# Nanobody mutations against a protein kinase domain

The target is a protein kinase domain-containing protein from Bilateria.

Target sequence: MINEGKWTAPEAANYNRFTTKSDVWSFGILLTEITTYGRTPYPGMTNAEVLQQVDAGYRMPCPPVCPLELYEIMCQCWKADPEKRPTFETLQWKLEDLFNLDVSDYREAGSS

Starting nanobody (numbered sequentially along the chain): QVQLVESGGGLVQAGGSLKVSCAASGRTSHIAYMAWFRQAPGKEREFVSGINLLGDTYYADSVKGRFTISRDNTKNTVSLQMDSLKPEDTAVYYCAASSTYYDGPLKESNLGYWGQGTQVTVSS

A model of the two together, with the target as the first chain:
């Protein structure tokens, strides 16, 4: 927990606004690490450069083997407005749907 | 890799309307942002409008309320509806694209793919 600058949502870094939605941002960053087998986010950038570029709208590009639908989930986690980011419940549903192409047969029987 | 072809430019009277379109071909599944830039004679190329992978739209202040960017269902064609045109809107309009997602307007250095441009001329 010593250097979390590249994982920190911009409103948390700039205004100390740490919420469940800032955790959602950090989860999106974690997804880039998973899909790049542990590569540090924003390669070649300092923490200060990252904050400046992210404030201006920059986001990491799609990792080379990452499916477009998974990258879209990352981008939703990185919406500038925290209120427009998905909840963790919504993220769970989106990821289950992505990795289980026919989730309706199993999930509908178990939920509603 | 990605080819961008603009169409729909032309001559129009001030106060009129014009629609320009951009068709992307090639490896279009990697496009995360499509934008319109314009360059008037003697001026630097400037951002006009953009639409990102998630469908969020962005506009330069000079065109906000008059121009509308849209994207077709295939996400390979982007259009710019230009209403209430003024002589200062006269420029070559360029379609551009990036494989990088952005949440905001862009600088021209952020775009890796460019069309040849289409001329829009607004007569006074």
């Amino acid at each position: 927990m010593i250097n979390e600058g590249k994982w920190t949502a911009p409103e948390a870094a700039n205004y100390n606004r740490f919420t469940t939605k800032s955790d959602v941002w950090s989860f999106g960053i974690l997804l880039t690490e998973i899909t790049t087998y542990g590569r540090t986010p924003y390669p070649g950038m300092t923490n200060a450069e990252v904050l400046q570029q992210v404030d201006a709208g920059y986001r990491m590009p799609c990792p080379p083997v990452c499916p477009l639908e998974l990258y879209e989930i990352m981008c939703q986690c990185w919406k500038a407005d925290p209120e427009k980011r998905p909840t963790f419940e919504t993220l769970q549903w989106k990821l289950e749907d992505l990795f289980n192409l026919d989730v309706s047969d199993y999930r509908e029987a178990g939920s509603s | 890799q990605v080819q961008l072809v603009e169409s729909g430019g032309g001559l129009v009277q001030a106060g009129g309307s014009l629609k320009v379109s951009c068709a992307a071909s090639g490896r279009t599944s990697h496009i995360a942002y499509m934008a319109w830039f314009r360059q008037a004679p003697g001026k630097e190329r400037e951002f006009v409008s953009g639409i990102n992978l998630l469908g969020d739209t962005y506009y330069a202040d000079s065109v906000k309320g008059r121009f509308t960017i849209s994207r077709d269902n295939t996400k390979n064609t982007v259009s710019l509806q230009m209403d209430s045109l003024k002589p200062e809107d006269t420029a070559v309009y360029y379609c551009a694209a990036s494989s990088t997602y952005y949440d905001g307007p862009l600088k021209e250095s952020n775009l890796g793919y460019w069309g040849q441009g289409t001329q829009v001329t607004v007569s006074s």

All structures and binding outcomes here come from prediction rather than experiment.

## CDR2 and the target's E72 to K79 stretch

The first design, D56R, is predicted to be harmful relative to the starting nanobody, our initial working design. The binder's D56 forms a salt bridge with target K79, and with arginine the complex cannot be placed reliably. Setting a positive charge opposite a lysine is the likely problem.

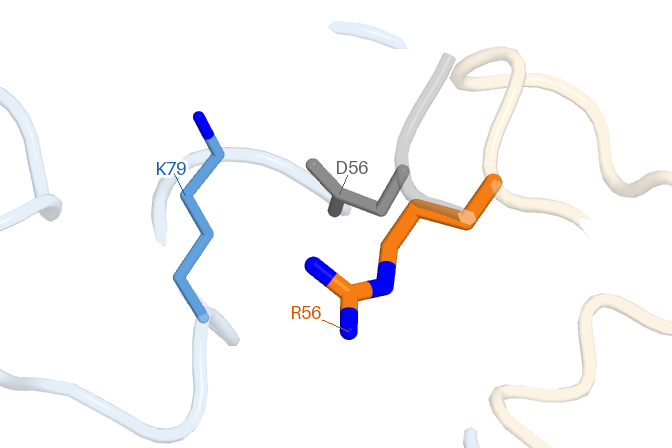
D56R beside target K79, with the old side chain in gray, the new one in orange and target residues in blue. In every panel, a dashed line is a polar contact in that particular model; a bond that most other predictions lack is treated as absent in the text.

L54Y is also predicted to be harmful. The binder's L54 rests against E72, C75 and Q76 on a target helix, whereas the tyrosine design has no dependable binding position. A rigid ring may fit that surface poorly.

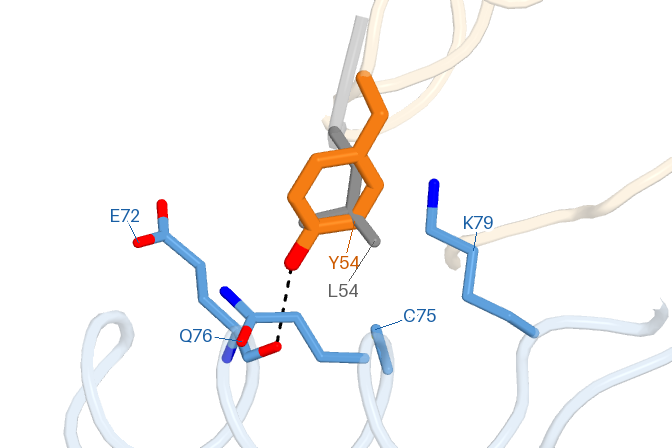
L54Y with target E72, C75, Q76 and K79.

## CDR3 around target R59

For Y101W+Y102W+D103Y, the prediction is harmful. In the working design, Y101 touches target R59, Y71 and C75 and shares a backbone hydrogen bond with R59, while Y102 lies against target G57 and Y58. D103 makes a salt bridge with R59 and hydrogen bonds to the backbones of G57 and A80. The bulkier, uncharged trio gives no reliable complex, and no single mutation can be blamed.

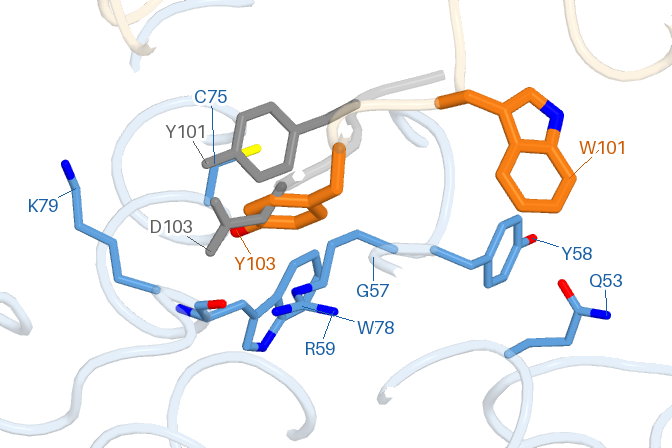
Y101W and D103Y laid onto the earlier design's pose, near target G57, Y58, R59, C75 and W78.

## CDR1 and target Y71

A32K is predicted to be very helpful, and it joins the working design. The binder's A32 has no consistent contact with the target, but lysine reaches target Y71. Its long aliphatic stem can lie along an aromatic ring, which plausibly explains the gain.

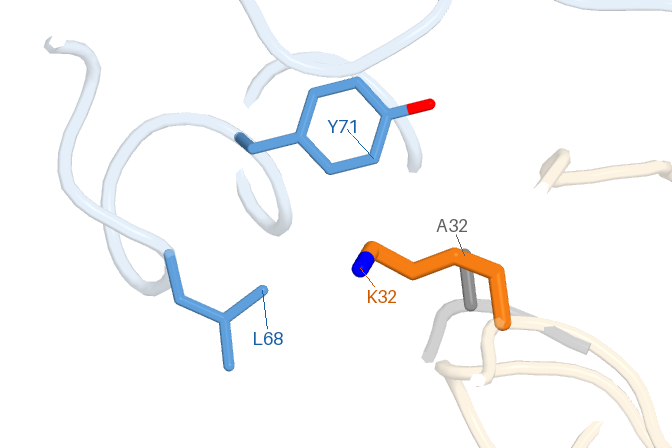
A32K with target L68 and Y71.

## The loops facing the target's L68 to Q76 helix

Against this updated working design, L54H is predicted to be very harmful. Leucine's contacts with target E72, C75 and Q76 give way to an uncertain binding mode. Histidine is flat and polar, probably a poor substitute for a branched hydrocarbon.

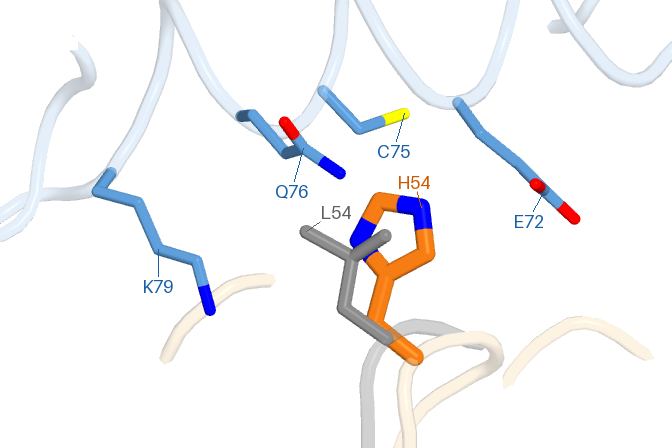
L54H with target E72, C75, Q76 and K79.

The prediction for L54M is very harmful too. Methionine is hydrophobic and close to leucine in size, yet the model no longer settles on a complex. This suggests that the patch around target C75 selects for shape as well as hydrophobicity.

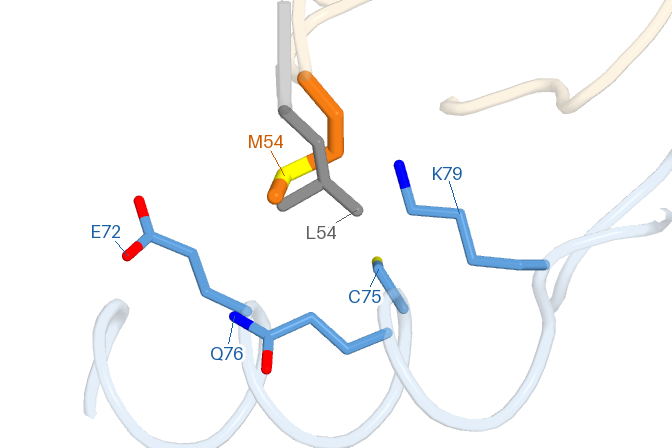
L54M with target E72, C75, Q76 and K79.

Combining L53Q+L54V+D103Y is predicted to be very harmful. The binder's L53 normally touches target L68, Y71 and E72. This design makes that position polar, shortens its neighbor and removes the charge that pairs with target R59. No trustworthy arrangement remains, and any of these changes could be responsible.

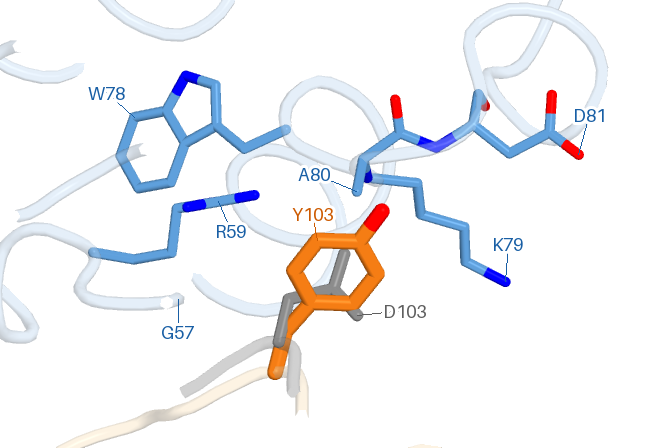
D103Y laid onto the earlier design's pose, near target G57, R59, W78, K79, A80 and D81.

L53I alone is predicted to be very harmful. Isoleucine keeps the contact with target Y71 but loses L68 and E72, and the backbone hydrogen bond between binder Y101 and target R59 disappears. Moving the branch closer to the backbone seems to disturb the fit even beyond CDR2.

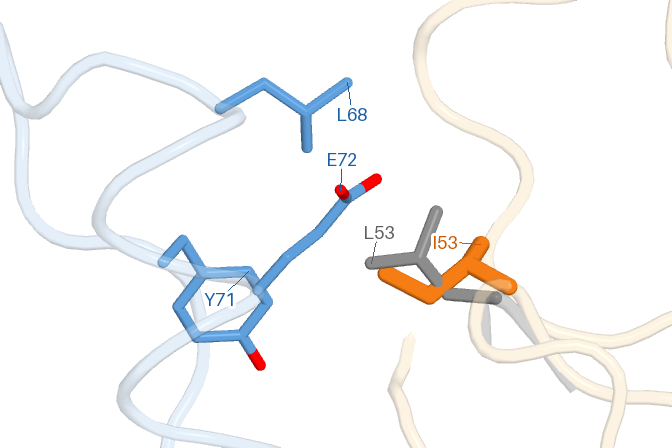
L53I with target L68, Y71 and E72.

With L54D, the predicted effect is very harmful, and the nanobody has no well-defined position on the target. Aspartate resembles leucine in outline, but it would put a negative charge beside target E72 and give up the nonpolar contact with C75.

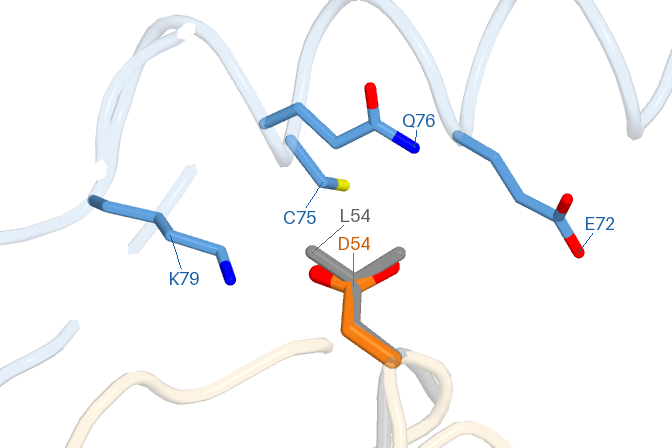
L54D laid onto the earlier design's pose, near target E72, C75, Q76 and K79.

In CDR3, Y101V is predicted to be very harmful. Valine still touches target R59, Y71 and C75 and keeps the backbone hydrogen bond. The losses are elsewhere: binder K32 leaves target Y71, and binder L53 leaves L68 and E72. The larger tyrosine may help seat the neighboring loops.

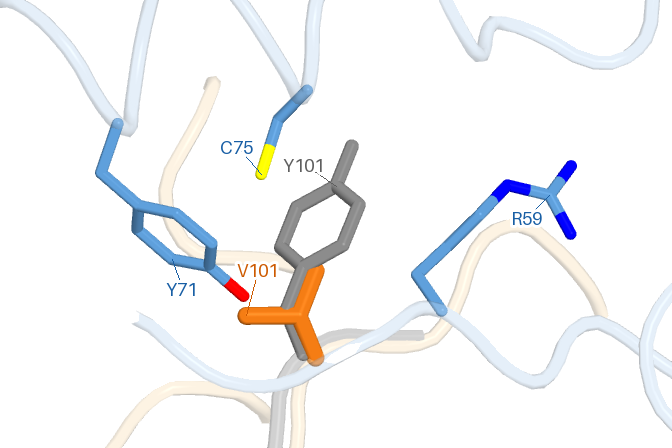
Y101V with target R59, Y71 and C75.

Back in CDR2, L54R is predicted to be very harmful. Arginine could in principle pair with target E72, but no convincing complex forms once leucine's contacts with E72, C75 and Q76 are given up. Since both charges, two rings and methionine all fare poorly here, leucine's compact nonpolar shape appears to be what matters.

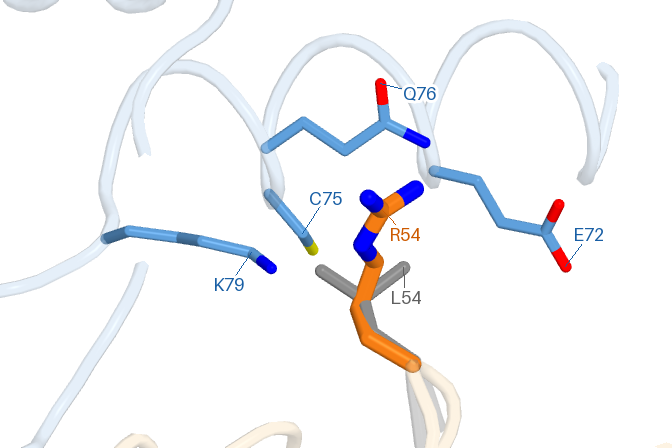
L54R laid onto the earlier design's pose, near target E72, C75, Q76 and K79.

## The rim of CDR2

The binder mutation Y58F is predicted to be helpful and is carried forward alongside A32K. It removes only a hydroxyl group. Neither residue touches the target consistently, so the contacts do not explain the improvement.

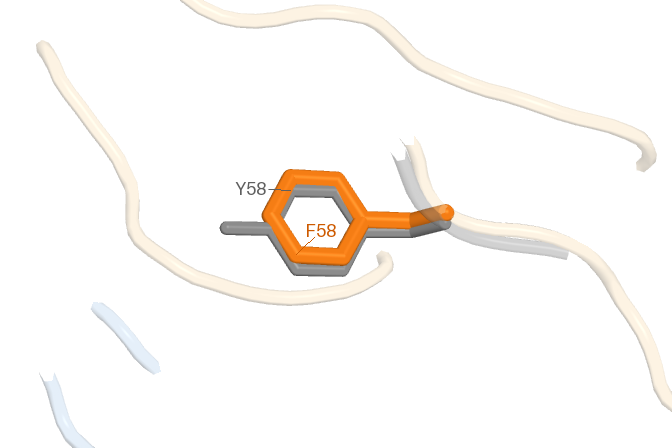
Y58F on the binder, with no target residue close enough to be drawn.

## Contacts with target Y71 and the G57 to R59 loop

The next design, K32R+L53I+Y102E, is predicted to be very harmful. It alters two residues that touch target Y71 and replaces the ring lying against target G57 and Y58 with an acid, leaving the binding mode unresolved. L53I is already unfavorable by itself, so this says little about arginine at position 32.

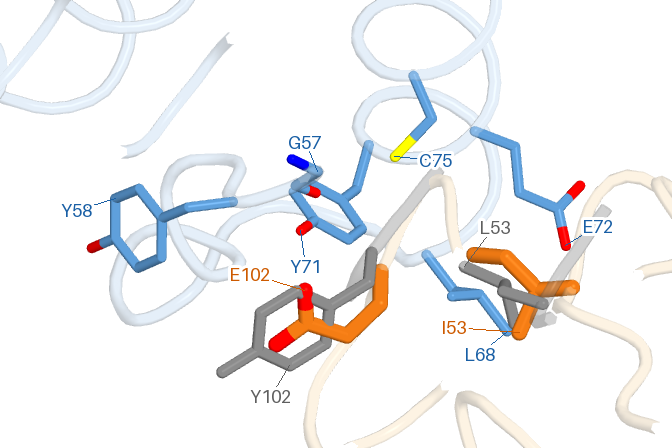
L53I and Y102E with target G57, Y58, L68, Y71, E72 and C75.

Y101F is predicted to be harmful. Phenylalanine preserves the contacts with target R59, Y71 and C75, including the backbone hydrogen bond, so these offer no explanation. Taken with the valine result, it suggests that both the ring and the hydroxyl contribute.

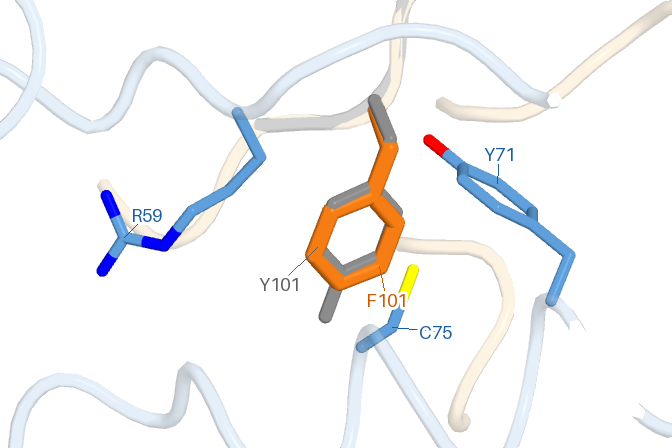
Y101F with target R59, Y71 and C75.

## CDR3 and its flanks

Together, S99D+L106F+K107P are predicted to be helpful, and all three enter the working design. None of these positions has a lasting target contact before or after. However, binder Y102 now reaches target A56 and D103 nestles against target R59, while binder T100 loses touch with target Y58. The loop may be settling differently, perhaps stiffened by proline, but the credit belongs to the set.

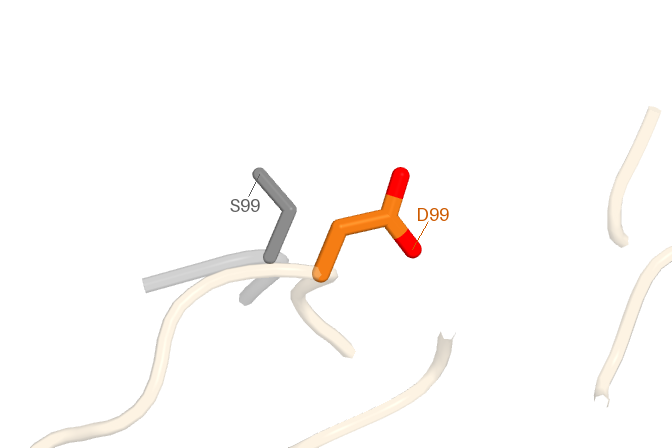
S99D on the binder, with no target residue close enough to be drawn.

On that background, Y102E is predicted to be very harmful. Glutamate makes a hydrogen bond to the backbone of target Y58 but gives up tyrosine's packing against A56, G57 and Y58. Binder D103 also loses its snug side-chain fit against target R59. The polar link apparently cannot replace a broad ring surface.

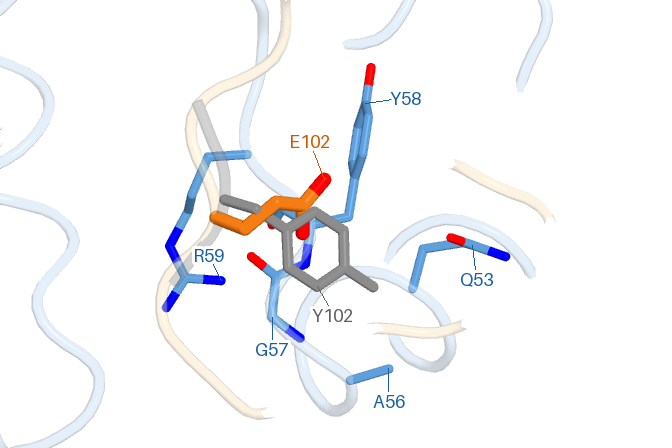
Y102E with target Q53, A56, G57, Y58 and R59.

For D103F, the prediction is very harmful, and the complex becomes uncertain. Aspartate pairs with target R59, lies close against it and hydrogen bonds to the G57 and A80 backbones. Phenylalanine offers neither a charge nor side-chain hydrogen bonds, and its bulk may crowd the site.

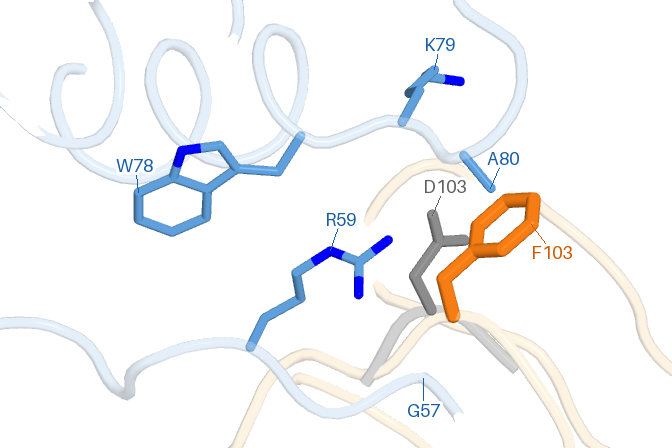
D103F with target G57, R59, W78, K79 and A80.

## The complete interface

The best design overall is A32K+Y58F+S99D+L106F+K107P, which is predicted to bind far better than the start and has a confidently modelled interface.

Final sequence: QVQLVESGGGLVQAGGSLKVSCAASGRTSHIKYMAWFRQAPGKEREFVSGINLLGDTFYADSVKGRFTISRDNTKNTVSLQMDSLKPEDTAVYYCAASDTYYDGPFPESNLGYWGQGTQVTVSS

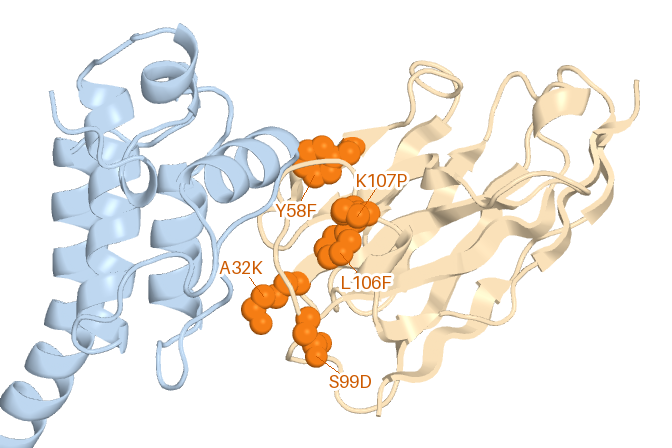
The whole final complex, with the target in pale blue, the binder in pale orange and the side chains that differ from the start as orange spheres.

On the target's helical face, the predictions favor close packing with specific shapes. The binder's K32 reaches Y71, L53 covers Y71 and E72, and L54 covers E72, C75 and Q76. The binder's Y101 spans target R59, Y71 and C75, although the final model no longer shows its backbone hydrogen bond or the contact between binder L53 and target L68.

Along the target's loops, they favor binder Y102 against A56, G57 and Y58, plus aspartates facing the basic residues: D56 for target K79 and D103 for target R59. They also favor F58 and the D99, F106 and P107 set in the binder, which presumably act indirectly.

The changes they disfavor are a positive charge at binder position 56, an acid at 102, a bulky ring at 103 and a smaller side chain at 101. Even conservative swaps such as L53I, L54M and Y101F are predicted to weaken binding.